# Redesigning a minibinder against a HigA family antidote protein

The target was the HigA family addiction module antidote protein from Pararobbsia silviterrae.

Target sequence: MANSEFIHPGVIVRQHCLERFNLSVTEAAAALGVSRQALTNLLGGKASISPEMALRLDKAFGGGAETWLQRQLLHDLAKARLRLNELNGVRMVTEQQSSLF

Starting binder: DSSLIEDDEDIYALMREYRSGKREKEDVVEILEKAAKAAKEKLQELEEELKNAEGDEYDTLFNEYFDAASYYGILEMALEAAEQ

Modelled complex:
């Protein structure tokens, strides 16, 4: 559980937004215009980077809103790919020729 | 050897082989551990470069760093899944 959250996008936010500028969580939350609790949840991997948060991160700290969102998407998809054995009941839909029916 | 894992898709392909029974746990863990070590070293190198970067150079290196961090994170998640 802890290892699967080791490189959550929130870890990157801590390193390149807070540590880069020597900001406390309180100071960074103020810069982002969010509550301290919202930022703490993001940094801890308990919350995902929403589109609004990505825009706030980009405006306050740079990095590109699309980049923040894409990395969150890739993390979430990777987690699903690695935790799910197979998707039950899913079949490939193919073109069908007419049948005798 | 060092080319067994080069990107995300190679990680997923390896894990599919493991789940299907085509690879033993010990083999998969060894491959992932070697890849994770190399990825961590690359991430650390980029982190050091970022400390000295400014402006547009920082933005370029940050994208490279974020890619490296995501790749390393996928390797660590795969290791956790394989070691269960």
């Amino acid at each position: 559980m802890a290892n699967s959250e080791f490189i959550h996008p929130g870890v990157i936010v801590r390193q390149h937004c807070l540590e880069r500028f020597n900001l406390s969580v309180t100071e960074a939350a103020a810069a982002l215009g969010v509550s301290r609790q919202a930022l703490t949840n993001l940094l801890g991997g308990k919350a995902s980077i929403s589109p609004e948060m990505a825009l706030r991160l980009d405006k306050a700290f740079g990095g590109g809103a699309e980049t923040w969102l894409q990395r969150q998407l890739l993390h979430d998809l990777a987690k699903a790919r690695l935790r799910l054995n197979e998707l039950n009941g899913v079949r490939m839909v193919t073109e069908q020729q007419s049948s005798l029916f | 050897d060092s080319s067994l894992i080069e990107d995300d898709e190679d990680i997923y392909a390896l894990m599919r082989e493991y789940r299907s029974g085509k690879r033993e746990k010990e083999d998969v863990v060894e491959i992932l551990e070697k890849a994770a070590k190399a990825a961590k070293e690359k991430l650390q190198e980029l982190e050091e470069e970022l400390k000295n970067a400014e402006g547009d150079e920082y933005d370029t290196l940050f994208n490279e760093y974020f890619d490296a961090a995501s790749y390393y994170g996928i390797l660590e998640m795969a290791l956790e899944a394989a070691e269960q």

All structures and binding effects here were computed, not measured.

## 1. Y12E and S70N

Following the binder replacements Y12E and S70N, predicted binding was greatly reduced. Y12, on the binder's first helix, had lain against target A78, R81 and L82, while S70 grazed target R71. The mutant had no reliable bound structure, so lost aromatic packing was only a possible cause.

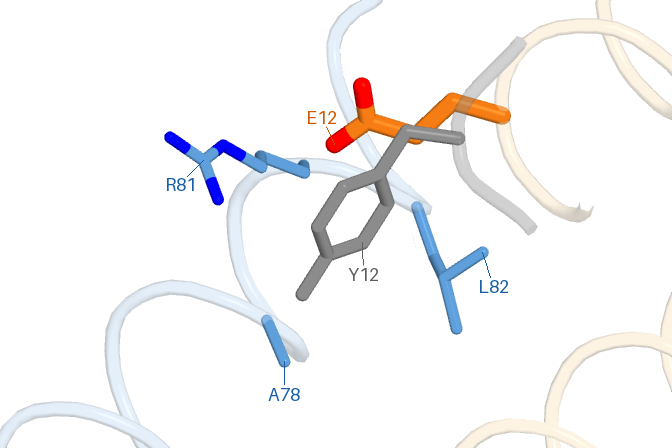
Y12E beside target A78, R81 and L82, with the old side chain gray, the new one orange and target residues blue. Each close-up shows one of several predicted models, with close polar atoms joined by dashes; the description keeps to bonds found in a majority of the models.

## 2. D8L and G73S

For mutant D8L/G73S, predicted affinity went sharply up, making it the working design. On helix 3, G73 had only brushed target I7, whereas serine packed against it and hydrogen-bonded to its backbone. Binder L8 began to graze target L74, and binder E76 reached target F6. Serine looked the likelier contributor, but neither replacement was tested alone.

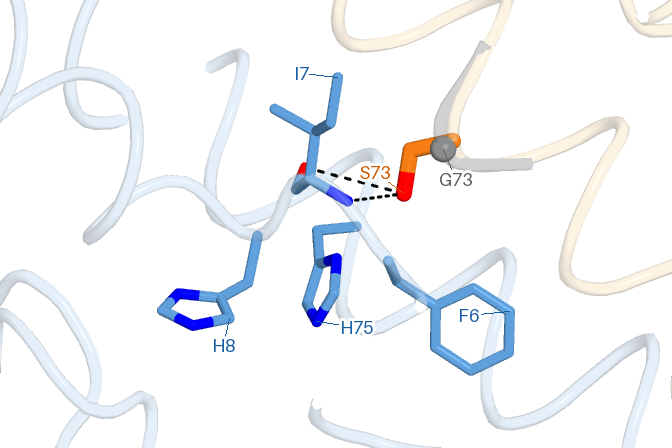
G73S with target F6, I7, H8 and H75.

## 3. R19F and M77L

The predicted effect of R19F and M77L was much weaker binding. Phenylalanine traded arginine's hydrogen bonds to the backbone of target R81 and L82 for contact with target N85. Flexible M77 had reached target F6, H75, A78, K79 and L82, but the shorter leucine kept only K79. Either loss could have mattered.

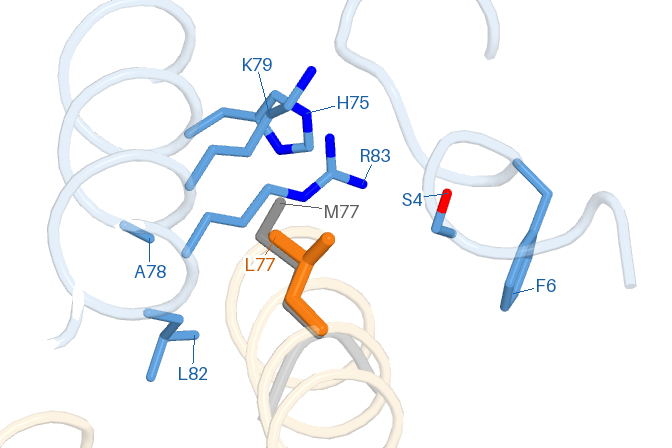
M77L with target F6, H75, A78, K79 and L82.

## 4. Y12D and D67E

Following Y12D and D67E, modelled binding was greatly reduced, and the binder could not be placed reliably. Aspartate removed the ring lying on target A78, R81 and L82. Glutamate kept the charge that had paired with target R71, so position 12 seemed the likelier problem.

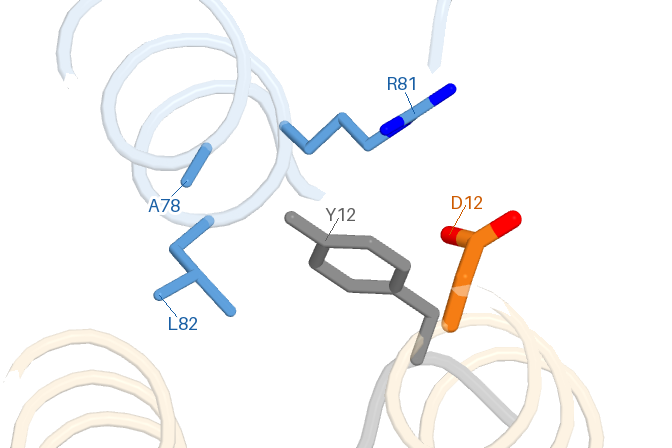
Y12D with target A78, R81 and L82.

## 5. Y65W and F66I

Mutant Y65W/F66I came back with predicted affinity far down and no dependable complex. Y65 had hydrogen-bonded to target Q15, and F66 had nestled among target I12, T67, W68 and R71. A larger ring beside a branched side chain may have fitted this surface poorly.

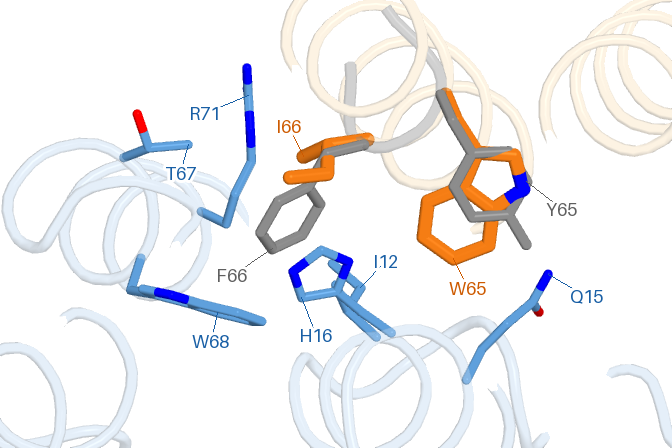
F66I and Y65W with target I12, Q15, H16, W68 and R71.

## 6. F62M and F66Y

The expected effect of F62M and F66Y was far weaker binding. Both phenylalanines had contacted target I12 and W68. Methionine removed one ring and tyrosine added a polar hydroxyl to the other, but without a trustworthy structure the cause stayed unclear.

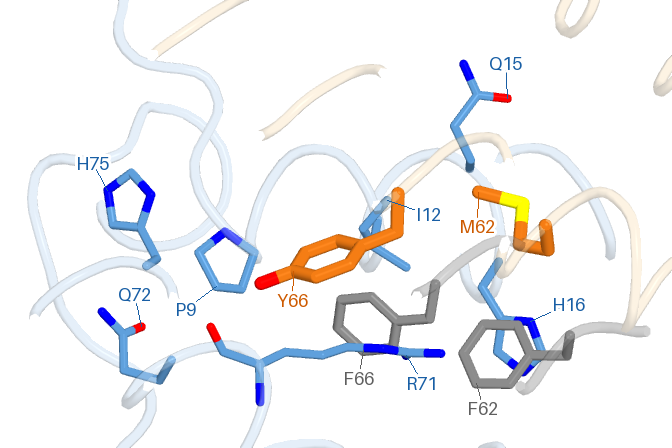
F66Y and F62M with target P9, I12, H16 and R71.

## 7. R19A, Y65R, F66Y and E80L

Following R19A, Y65R, F66Y and E80L, predicted binding fell steeply, leaving no credible pose. Alanine could not supply R19's hydrogen bonds to the target backbone, nor leucine E80's salt bridge to target R83. The rings facing target Q15 and I12 changed too, so no single replacement could be blamed.

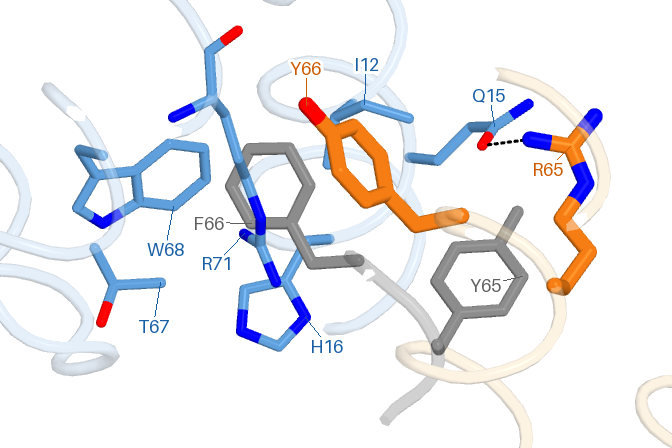
F66Y and Y65R with target I12, Q15, H16, W68 and R71.

## 8. F62D and I74M

For mutant F62D/I74M, computed affinity was far down and the binder's placement uncertain. F62 had sat against target I12, H16, G63 and W68, and I74 against target A78. Burying a charge in place of the ring was probably costly, though methionine may have contributed.

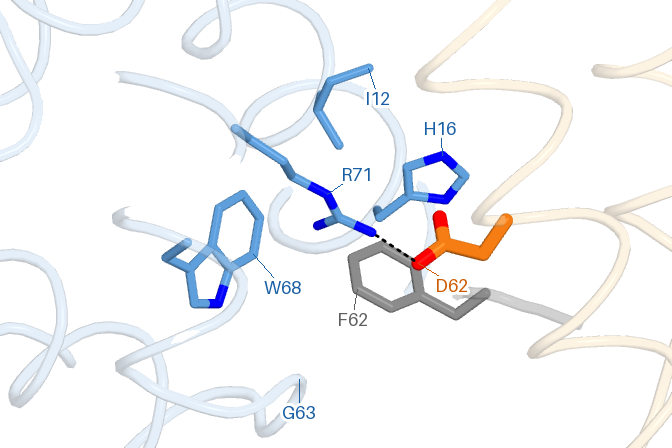
F62D with target I12, H16, G63 and W68.

## 9. A69F and A81L

With A69F and A81L, binding was predicted to be about the same, and neither was kept. Phenylalanine extended alanine's contact with target I7 to H8, V11 and I12, while leucine settled onto target L82 and R83. Binder R19 and S73 lost hydrogen bonds to target R81 and I7, respectively, perhaps cancelling the gains.

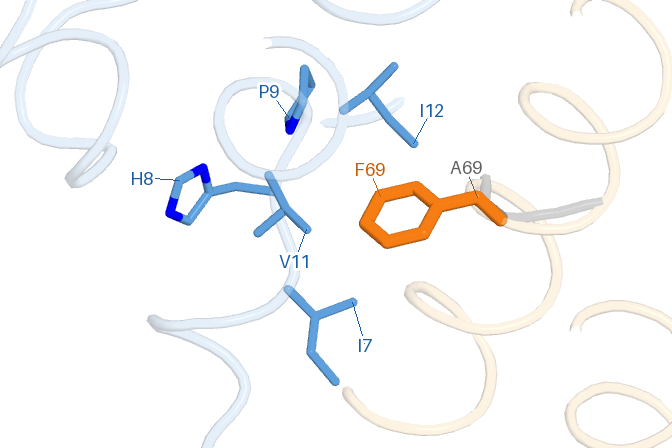
A69F with target I7, H8, V11 and I12.

## 10. L50V, F62L, A69V and S73G

Following L50V, F62L, A69V and S73G, predicted binding was reduced. Binder V50 no longer reached target H16, L62 touched only that histidine, and V69 moved from target I7 to I12. Glycine gave up the hydrogen bond to target I7. The smaller side chains at 50, 62 and 73 plausibly left a looser interface.

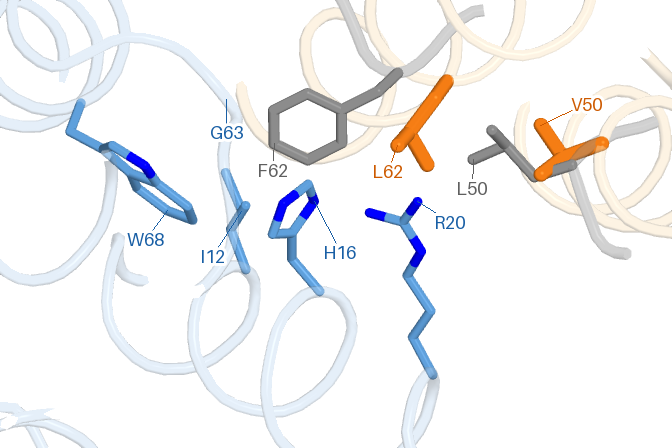
F62L and L50V with target I12, H16, G63 and W68.

## 11. Y12K, Y65V, F66H and A69S

Mutant Y12K/Y65V/F66H/A69S had much lower predicted affinity and no convincing bound arrangement. Lysine put a positive charge where tyrosine had met target R81, and valine could not hydrogen-bond to target Q15. Binder positions 66 and 69, previously against target I12 and I7, became more polar. Any of these could have hurt.

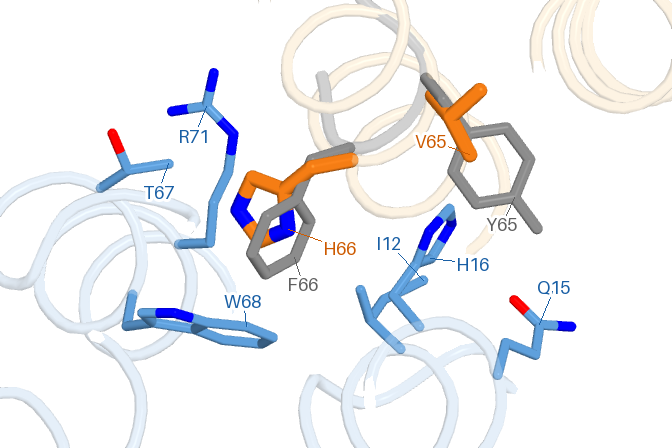
F66H and Y65V laid onto the earlier design's pose, with target I12, Q15, H16, W68 and R71.

## 12. Y65T and S70N

The modelled effect of Y65T and S70N was much weaker binding. Threonine, apparently too short, lost the hydrogen bond to target Q15 and scarcely reached H16. Asparagine only skimmed target R71, L74 and H75, offering little in return.

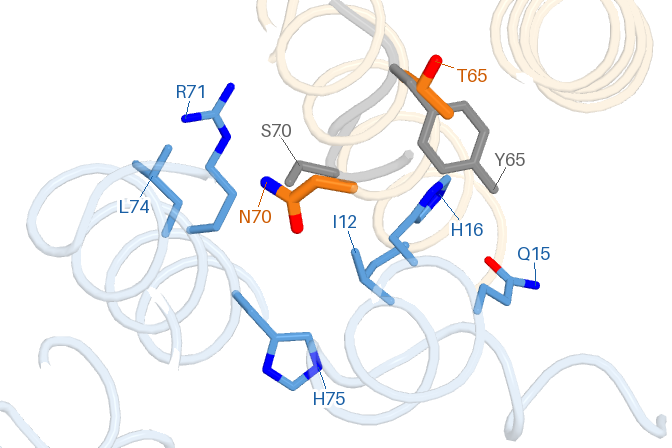
Y65T and S70N with target Q15, H16, R71, L74 and H75.

## 13. S70I and A81I

Following S70I and A81I, predicted binding was enhanced, and both joined the working design. Glancing contacts became real packing, with binder I70 on target R71 and H75, and binder I81 on target L82. Binder L4, I5 and L8 also gained contacts, although Y12 and R19 lost some. The added hydrophobic bulk probably filled space along the target helix.

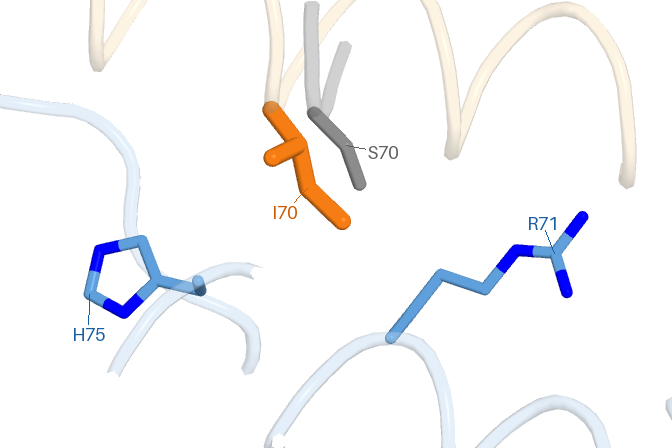
S70I with target R71 and H75.

## 14. S3G and F66S

For mutant S3G/F66S, predicted affinity went sharply down. Binder position 3, in a loop, made no lasting contact either way. S66 hydrogen-bonded to target R71 but lost the ring's contacts with target P9 and W68, and binder L4, I5 and L8 lost their packing. In this setting, the new contacts apparently did not compensate.

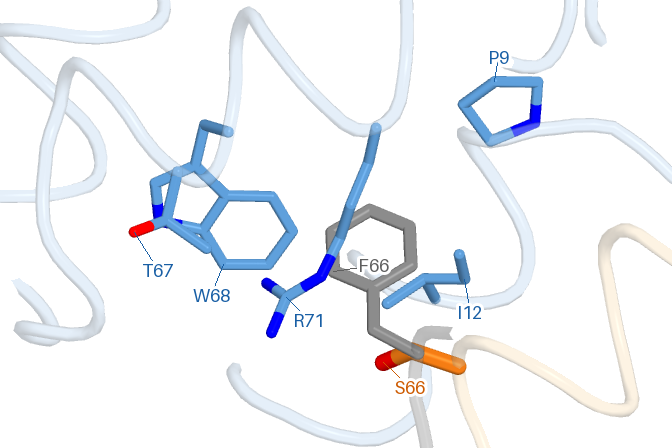
F66S with target P9, I12, W68 and R71.

## 15. N63M and S73M

The expected effect of N63M and S73M was weaker binding. Binder position 63 stayed marginal. M73 spread across target F6, I7, H8, P9, I12 and H75 but lost the backbone hydrogen bond to I7. Binder Y72, E76 and M77 lost contacts with the same target loop, suggesting that methionine crowded them out.

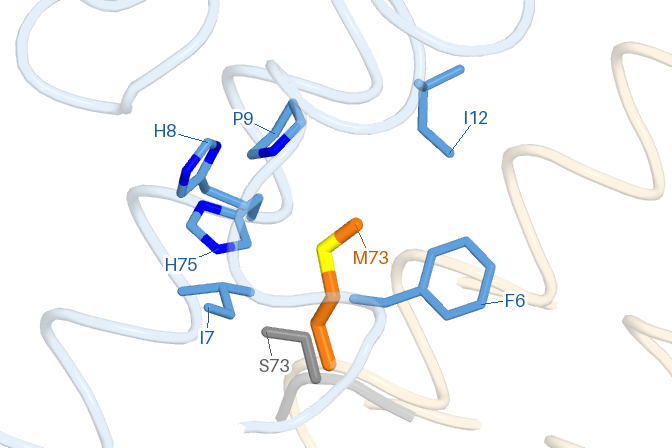
S73M with target F6, I7, H8, P9, I12 and H75.

## 16. L8M and E80Q

Following L8M and E80Q, computed binding was reduced. Neutral glutamine stayed against target F6 but lost the salt bridge to target R83. Methionine merely brushed target A78, where leucine had packed. Both losses may have counted.

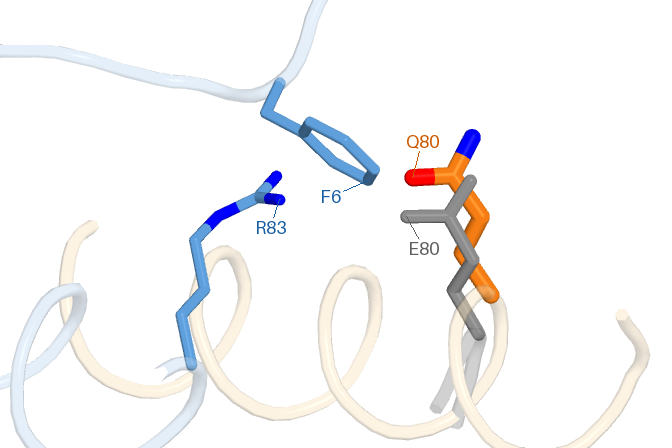
E80Q with target F6 and R83.

## 17. E9Q, Y12D, F62S and I74V

Mutant E9Q/Y12D/F62S/I74V came back with predicted affinity far down. Binder position 9 stayed off the interface, D12 lost target A78, and V74 lost target L82. S62 exchanged broad aromatic packing for a hydrogen bond to target H16. The loss of nonpolar surface was a likely explanation.

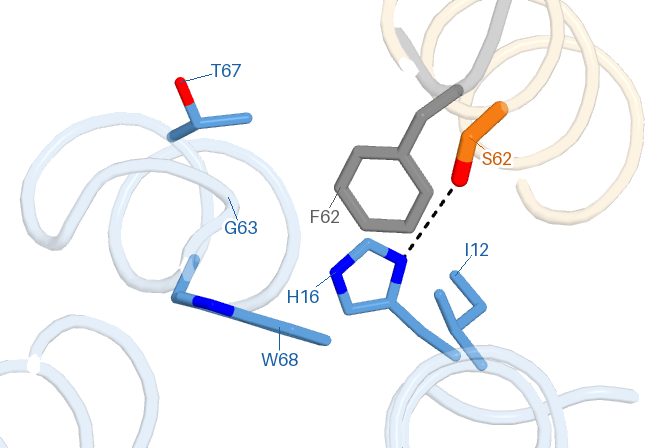
F62S with target I12, H16, G63 and W68.

## 18. Q44Y, E47K, F66S and M77D

The predicted effect of Q44Y, E47K, F66S and M77D was stronger binding, and all four were kept. The binder shifted and engaged more of helix 2. Y44, at a previously idle position, hydrogen-bonded to target E5 and lay against E5 and F6. K47 formed a salt bridge with target E5, whereas glutamate had only grazed target Q15. D77 swapped methionine's packing for salt bridges to target K79 and R83.

Binder S66 touched only target R71. Since F66S also appeared in the much poorer mutant 14, its new partners may have compensated for the missing ring, or the shift may have made it unnecessary.

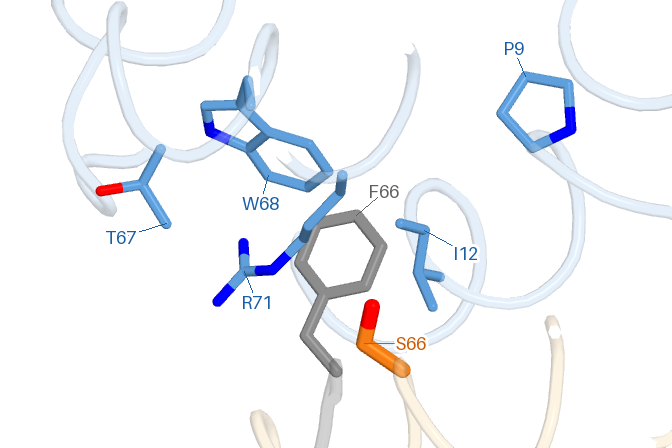
F66S with target P9, I12, W68 and R71.

## The final design and what the target wants

Mutant 18 was the best overall, with far stronger predicted binding than the start and a confidently modelled interface. It carried D8L, Q44Y, E47K, F66S, S70I, G73S, M77D and A81I.

Final binder: DSSLIEDLEDIYALMREYRSGKREKEDVVEILEKAAKAAKEKLYELKEELKNAEGDEYDTLFNEYSDAAIYYSILEDALEIAEQ

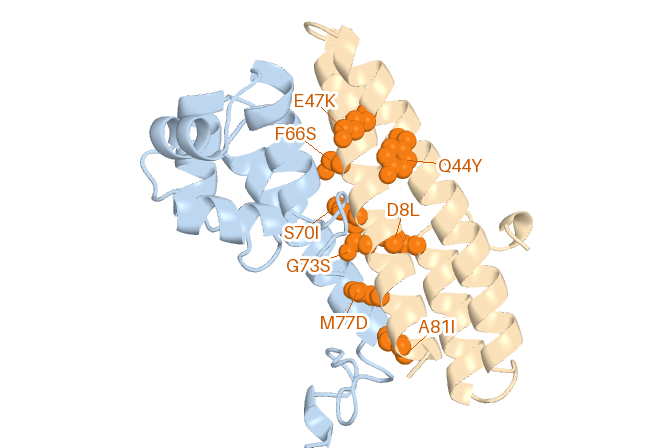
The final complex, with the target pale blue, the binder pale orange and side chains that differ from the start as orange spheres.

Because replacements always came in groups, the preferences at each position were inferences. The predictions favored aromatic binder residues at 12, against target A78, R81 and L82, and at 62 and 65, around target I12, Q15, H16 and W68. They favored isoleucine at binder 70, 74 and 81 along the target helix spanning L74 to R83, and a small hydrogen-bonding serine at 73, whose final partner was target H75.

Around that core, they favored complementary polar groups: binder D77 and E80 facing the basic patch of target K79 and R83, and binder Y44 and K47 facing target E5 and F6.

The predictions argued against small or charged residues at binder 12, 62 and 65, a bulky residue at 73, and removing the charge at 80. Replacing binder F66 was tolerated only alongside the new helix 2 contacts and salt bridges.